Scientist: Our target is a ubiquitin-like domain from a Flavobacteriaceae protein, and the binder is a nanobody, numbered sequentially along its chain.

The target sequence is: MADVTVNFKHPTDGRVISVTLDDSMTGQEVIGELIANEFVPASSEGYNIAIKGGRQLTNGKTLLENEVKDNDTIRVIPATDAGNITF

The starting nanobody is: QVQLQESGGGLVQAGGSLRLSCAVSGSDLSTYSMDWYRQAPGKQRELVASLFTKNMIGYADSVKGRFTITRDNAKNTVYLQMNSLKPEDTAVYYCHAIRSPRDPNGEAEHYWGQGTQVTVSS

Modelled complex:
Amino acid sequence: MADVTVNFKHPTDGRVISVTLDDSMTGQEVIGELIANEFVPASSEGYNIAIKGGRQLTNGKTLLENEVKDNDTIRVIPATDAGNITF
Amino acid sequence: QVQLQESGGGLVQAGGSLRLSCAVSGSDLSTYSMDWYRQAPGKQRELVASLFTKNMIGYADSVKGRFTITRDNAKNTVYLQMNSLKPEDTAVYYCHAIRSPRDPNGEAEHYWGQGTQVTVSS
Repeated sequence: MADVTVNFKHPTDGRVISVTLDDSMTGQEVIGELIANEFVPASSEGYNIAIKGGRQLTNGKTLLENEVKDNDTIRVIPATDAGNITF
Repeated sequence: QVQLQESGGGLVQAGGSLRLSCAVSGSDLSTYSMDWYRQAPGKQRELVASLFTKNMIGYADSVKGRFTITRDNAKNTVYLQMNSLKPEDTAVYYCHAIRSPRDPNGEAEHYWGQGTQVTVSS
């Protein structure tokens, strides 16, 4: 499996971190690492990740299976964006 | 008790290199995300590099390509290799360890080193 370098964009403050990782990691595993590092806070409702331009990745598939490419910007999105929080 | 001890800071000319070390005692570093932060005078502390618990490695854009974070699990130590140093890299560099709570309702564990000064002269 090969490494891929992507940019993760924080959902609320716009922070971006350039991350190199094995493309065999799944979206769920990536989200787990971002939470464990507190790049994003833990959430009982979880997160989704999407490539800039709107395509949402399937969390159960690897980055390779999701066709993630070098230098893609990946947004981290609270599940349902509102997380079912009333606005 | 988990403790982080940084070393390797100092004064270096622009274009030079330094390697910072962060020795971890009291726990196995492989169970933590290990980060380097820096804080320049008058600025907020900023993330420089992250070594996640899996094969994920992150860098701030300002240091990408010049800095490399690594770890040596046998020595329980994390390193930050800093090449092509610039005066704007002058800061106190902090090692940081973070681990998710065992109890999902608990707080994440956070540990900070004391910081080591890096000064890059022109």

Where does it sit?

Colleague: It lies across an exposed strand edge and the neighbouring helix. Its CDR2 loop pairs backbone to backbone with target S18 and T20 and rests against V19, L21, M25, E33 and L34. CDR1 and CDR3 reach the end of the helix, around target N37. All the structures and binding outcomes here are computed estimates, and none has been measured.

Scientist: The starting nanobody is our working design, and the first trial is N55→G. Binder N55, in CDR2, only grazes target T20 and L21. Is the variant better, worse or equivalent?

Colleague: A worse binder, by prediction, with no reliable placement on the target. Such faint contacts don't explain that. Asparagine may support the shape of the loop, which glycine would loosen.

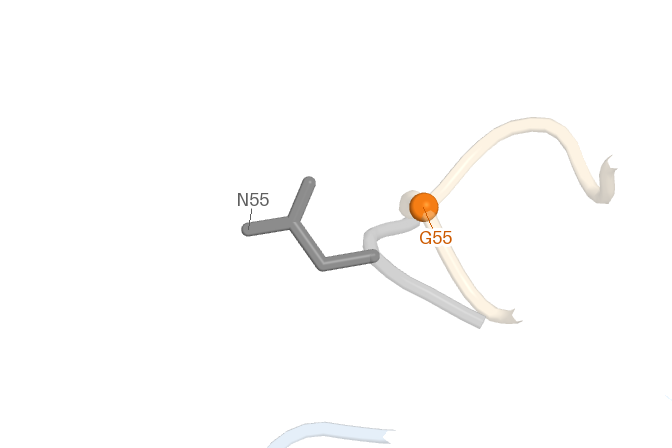
Binder N55→G, with no target residue near enough to draw; close-ups show old side chains in gray, new ones in orange and target residues in blue. Throughout, dashed lines are the polar contacts of just the one model drawn; a bond that most other predictions lack is treated as absent in the text.

Scientist: How would you rate S33→G/F52→M? Binder S33, in CDR1, brushes target E33 and N37, while F52, in CDR2, lies against E33, L34 and N37.

Colleague: Most likely harmful, the prediction says, and the binding pose is uncertain. Flexible methionine may cover the helix less well than a flat ring, though the glycine could also be responsible.

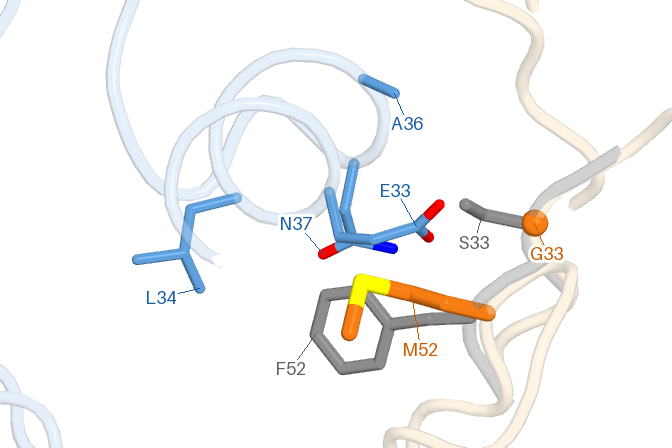
S33→G/F52→M laid onto the earlier pose, beside target E33, L34, A36 and N37.

Scientist: Take F52→L/I57→V/G58→D, all in CDR2. F52 is that ring on the helix, I57 makes a backbone hydrogen bond with target T20, and G58 skims I17, S18 and V19. Can this out-bind the working design?

Colleague: No, it is predicted to fall short, with no dependable pose. Losing the ring could matter, as could placing aspartate's charge beside the greasy target residues I17 and V19.

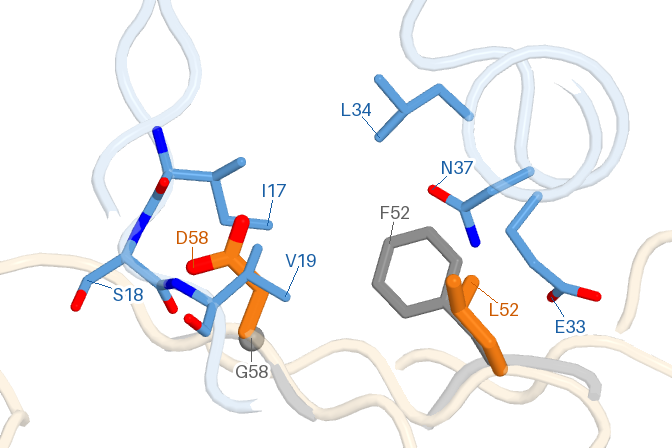
F52→L and G58→D laid onto the earlier pose, near target I17, S18, V19, E33, L34 and N37.

Scientist: Is binding gained or reduced with T53→G/K54→L/I98→L? In CDR2, T53 hydrogen-bonds to target E33 and K54 leans on M25 and E33. In CDR3, I98 touches N37 and E38.

Colleague: Predicted binding is reduced, and the complex is poorly defined. Leucine at 54 removes a positive charge next to an acidic helix, a plausible cost, but the other substitutions may contribute.

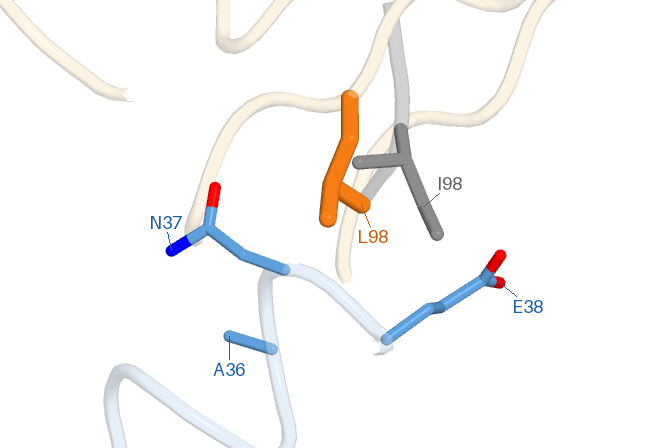
I98→L beside target A36, N37 and E38.

Scientist: We are deciding what to keep, so should S33→N bind worse than the working design? The binder's serine has only that light contact with target E33 and N37.

Colleague: Yes, it is expected to bind worse, and it finds no trustworthy pose. Asparagine can hydrogen-bond just as serine can, and the contacts offer no clear reason for the loss.

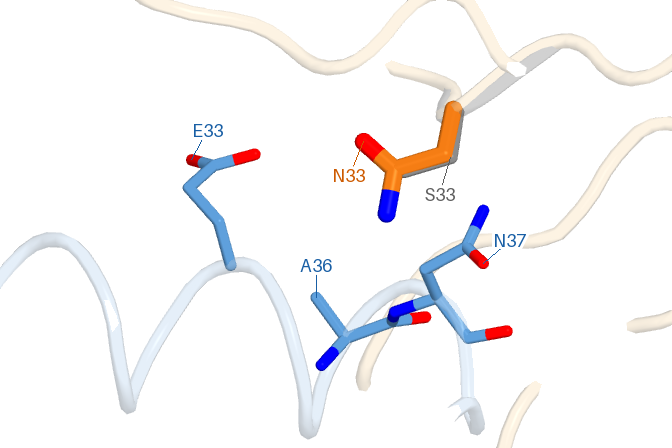
S33→N laid onto the earlier pose, near target E33, A36 and N37.

Scientist: Does S33→E/N55→S help or hurt? Both original residues sit at the fringe, S33 by the target's helix and N55 by T20 and L21.

Colleague: It hurts in the prediction, which leaves the docking unresolved. The new glutamate might be repelled by target E33 and E38, and serine may be a poor stand-in for asparagine in the loop.

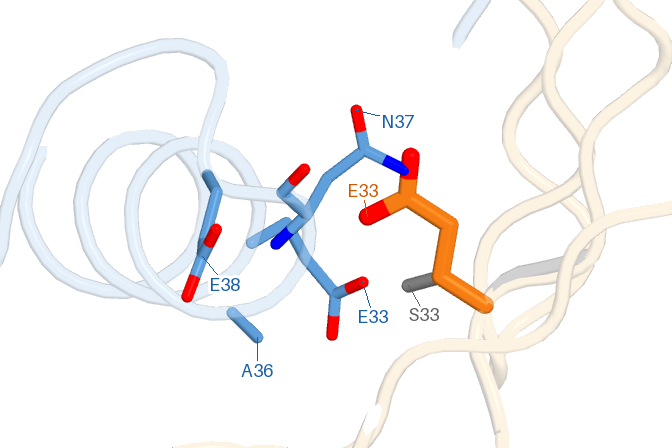
S33→E laid onto the earlier pose, near target E33, A36, N37 and E38.

Scientist: Evaluate S50→P/F52→Y/H110→N. Binder S50, at the start of CDR2, grazes target I17 and N37. F52 covers the helix, and H110, in CDR3, hydrogen-bonds to E38.

Colleague: A worse binder as modelled, with no convincing placement. Proline may disturb the strand leading into CDR2, so we can't conclude that tyrosine itself is unwelcome. The working design is still the starting one.

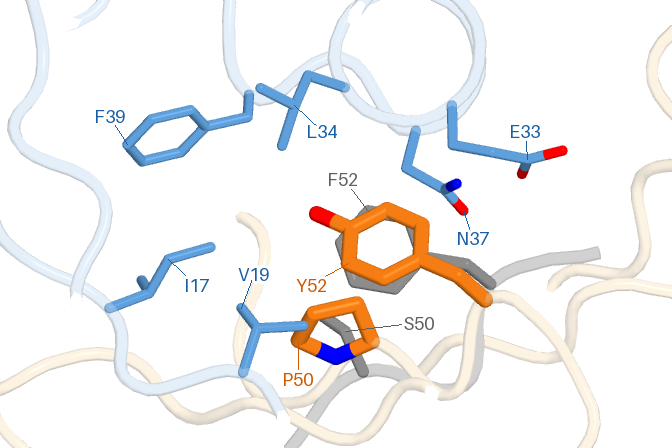
S50→P and F52→Y near target I17, V19, E33, L34, N37 and F39.

Scientist: Rate K54→R. The binder's lysine rests on target M25 and E33.

Colleague: Beneficial, according to the prediction. Arginine keeps those contacts, reaches target E29, and forms salt bridges with E29 and E33. Its longer reach and broad charged tip probably let it span glutamates a helical turn apart. This becomes the working design.

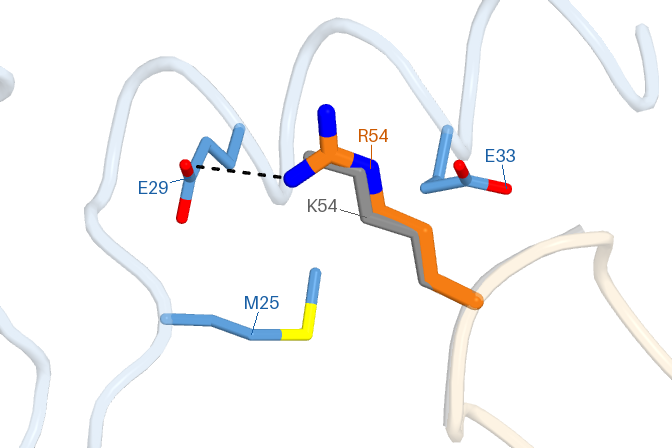
K54→R beside target M25, E29 and E33.

Scientist: Can S50→K/M56→R/S100→G out-bind it? S50 lightly touches target I17 and N37, and S100, in CDR3, brushes A36. M56, in CDR2, nestles among V19, L21, M25 and E33.

Colleague: No, its predicted binding falls far short, and no pose is credible. Methionine occupies a mostly hydrophobic patch between strand and helix, where burying arginine's charge would be costly. That is my main suspect, though it isn't tested alone.

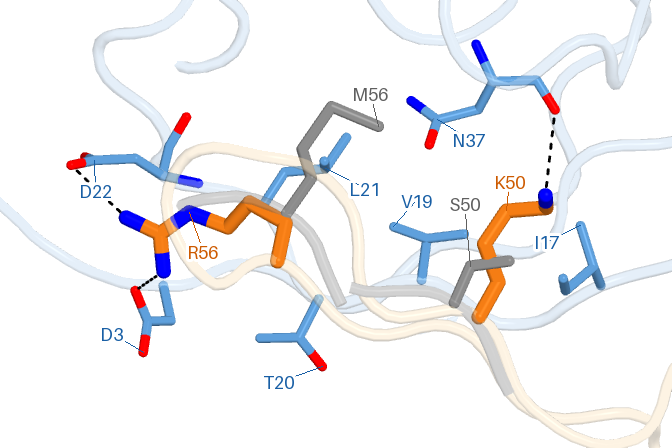
S50→K and M56→R near target D3, I17, V19, T20, L21, D22 and N37.

Scientist: Is binding gained or reduced with F52→N/I57→V/I98→F? F52 lies on target E33, L34 and N37, I57 pairs with the T20 backbone, and I98 now contacts just N37.

Colleague: Greatly reduced in the model, with no settled pose. Small, polar asparagine would probably leave target L34 poorly covered, although the other substitutions could add to the damage.

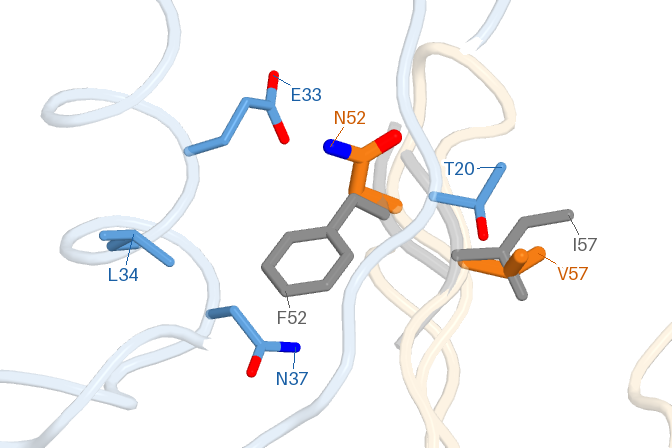
F52→N and I57→V laid onto the earlier pose, near target T20, E33, L34 and N37.

Scientist: Should I57→R/Y59→V bind worse than the working design? These CDR2 residues make backbone hydrogen bonds with the target's strand, I57 with T20 and Y59 with S18.

Colleague: No, it is expected to bind better. The backbone pairing survives, while R57 also lies against T20 and forms a salt bridge with target D3. That added side-chain grip is a likely reason, but valine, which suits strands, may help too. Both substitutions join the working design.

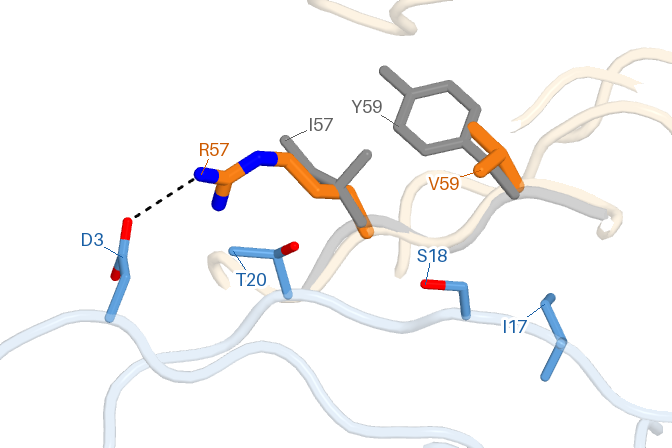
I57→R/Y59→V beside target D3, I17, S18 and T20.

Scientist: Does T53→N/I98→Q help or hurt? Binder T53 hydrogen-bonds to target E33, including through the backbone, and I98 rests on N37 and E38.

Colleague: It hurts badly in the prediction, and the binder's position becomes uncertain. The contacts don't reveal which amide is the problem, or whether both are.

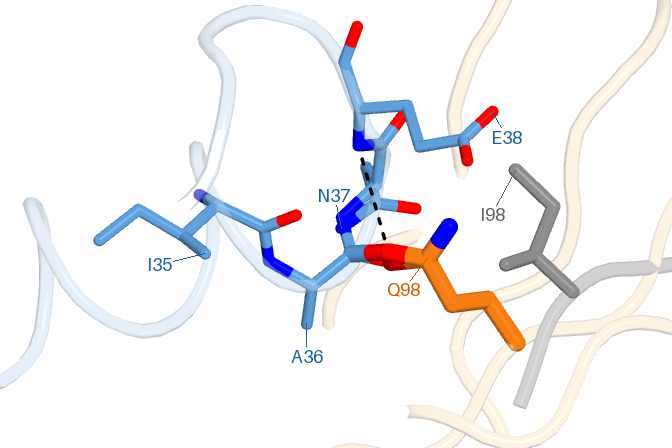
I98→Q near target I35, A36, N37 and E38.

Scientist: Evaluate F52→W/G58→V. F52 still sits on target E33, L34 and N37, and G58 hardly meets I17, S18 and V19.

Colleague: A better binder, as computed. Tryptophan keeps the helix contacts and extends to target I17, while valine settles against V19. Hydrogen bonds are lost from binder D35 to target N37, from T53's backbone to E33, and from V59 to S18. Fuller hydrophobic packing seems to outweigh them, though neither substitution can take sole credit. Both are carried forward.

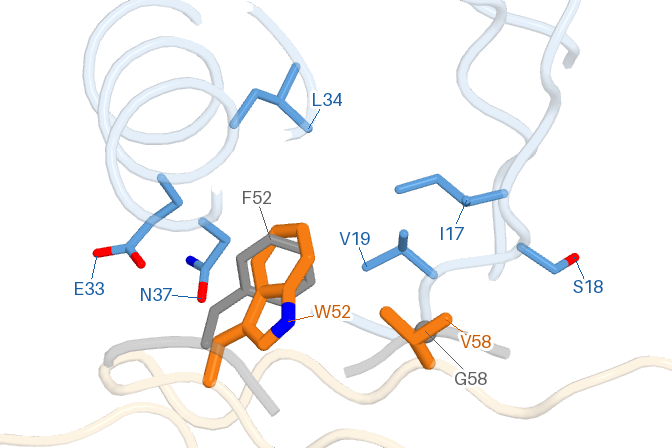
F52→W/G58→V among target I17, S18, V19, E33, L34 and N37.

Scientist: How do you rate S33→R/T53→D/N55→D? At this point binder S33 hydrogen-bonds to target N37, T53 hydrogen-bonds to E33, and N55 grazes T20.

Colleague: Most likely beneficial, the model says, so this is the new working design. R33 keeps the bond to N37 and D55 still grazes T20, but D53 puts a negative charge near target E33, which is normally unfavourable. Elsewhere, V59 regains its pairing with S18, and framework K64 touches S18 and hydrogen-bonds to N7, while I98 loses E38. The local contacts don't explain the gain. The binder may simply seat better along the strand.

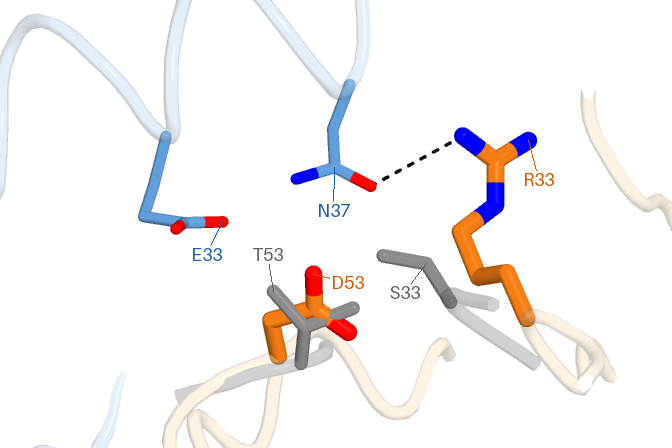
S33→R and T53→D beside target E33 and N37.

Scientist: Can D53→R/V59→Y out-bind that? Binder D53 sits near the like-charged target E33, and V59 pairs with the S18 backbone.

Colleague: No, it falls short in the prediction. R53 does lie against E33 and form a salt bridge, and Y59 keeps the backbone pairing, but W52 loses contact with target I17. The bulkier residues may shift the loop enough that the packing lost outweighs the charge pair gained.

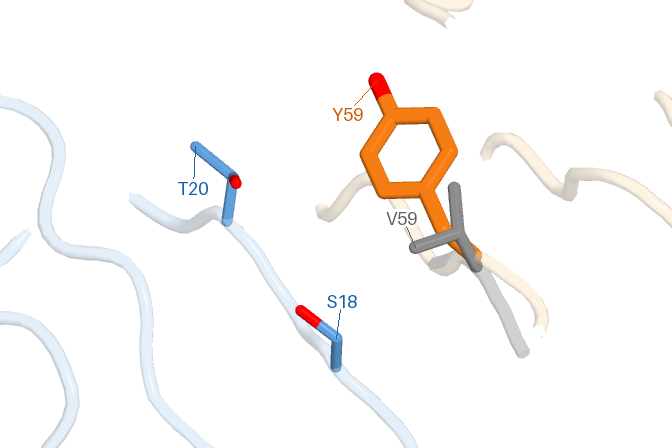
V59→Y beside target S18 and T20.

Scientist: Is binding gained or reduced with D53→S/D55→V? D53 is again the charge near target E33, and D55 just brushes T20.

Colleague: Predicted binding is sharply reduced. S53 scarcely touches E33. V55 gains a backbone bond with target D22, and binder R33 and K64 gain hydrogen bonds to the N37 backbone and N71, respectively. However, R54 loses both M25 and its salt bridge with E29. The aspartates may hold the loop in a shape that presents R54 to the helix.

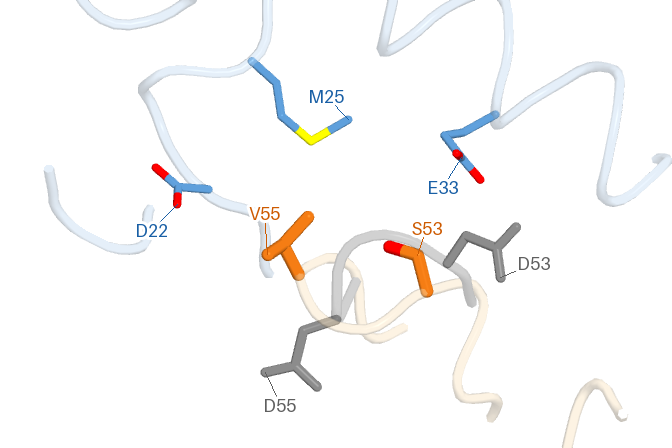
D53→S/D55→V near target D22, M25 and E33.

Scientist: Which design comes out best overall?

Colleague: The one carrying S33→R/F52→W/T53→D/K54→R/N55→D/I57→R/G58→V/Y59→V. It is predicted to bind far better than the start, with a confidently modelled interface.

Its sequence is: QVQLQESGGGLVQAGGSLRLSCAVSGSDLSTYRMDWYRQAPGKQRELVASLWDRDMRVVADSVKGRFTITRDNAKNTVYLQMNSLKPEDTAVYYCHAIRSPRDPNGEAEHYWGQGTQVTVSS

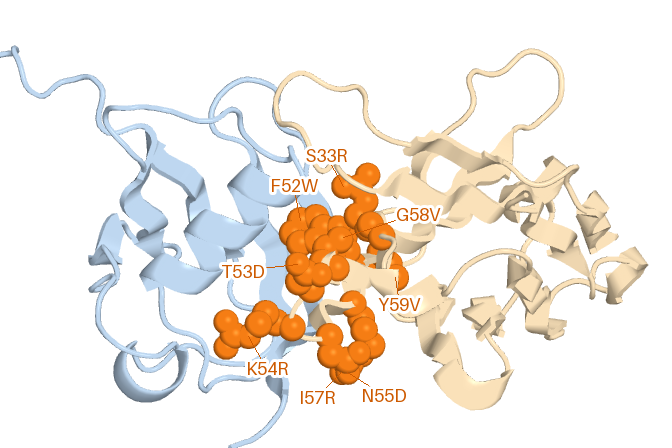
The whole final complex, with the target in pale blue, the binder in pale orange and the side chains that differ from the start as orange spheres.

Scientist: So what does this target want from a binder?

Colleague: The predictions favor an interface carried by CDR2, with a hydrophobic centre. That means a large aromatic at binder 52 covering target I17 and L34, methionine at 56 against V19, L21 and M25, and valine at 58 against I17 and V19. Binder 57 and 59 pair their backbones with target T20 and S18.

Around that centre, they favor arginines reaching the target's acids, R54 to E29 and R57 to D3. Binder R33 hydrogen-bonds to target N37, and framework D61 and K64 add contacts with V16, N7 and S18. Aspartates at 53 and 55 fare well, perhaps by shaping the loop. Only K54→R shows a predicted gain on its own, so the other preferences are less certain.

The predictions argue against asparagine at 33 and glycine at 55 and, more tentatively, against a non-aromatic residue at 52 or a charge at 56 or 58. They also warn against adding a salt bridge, or relieving an apparent repulsion, at the expense of the contacts made by W52 and R54.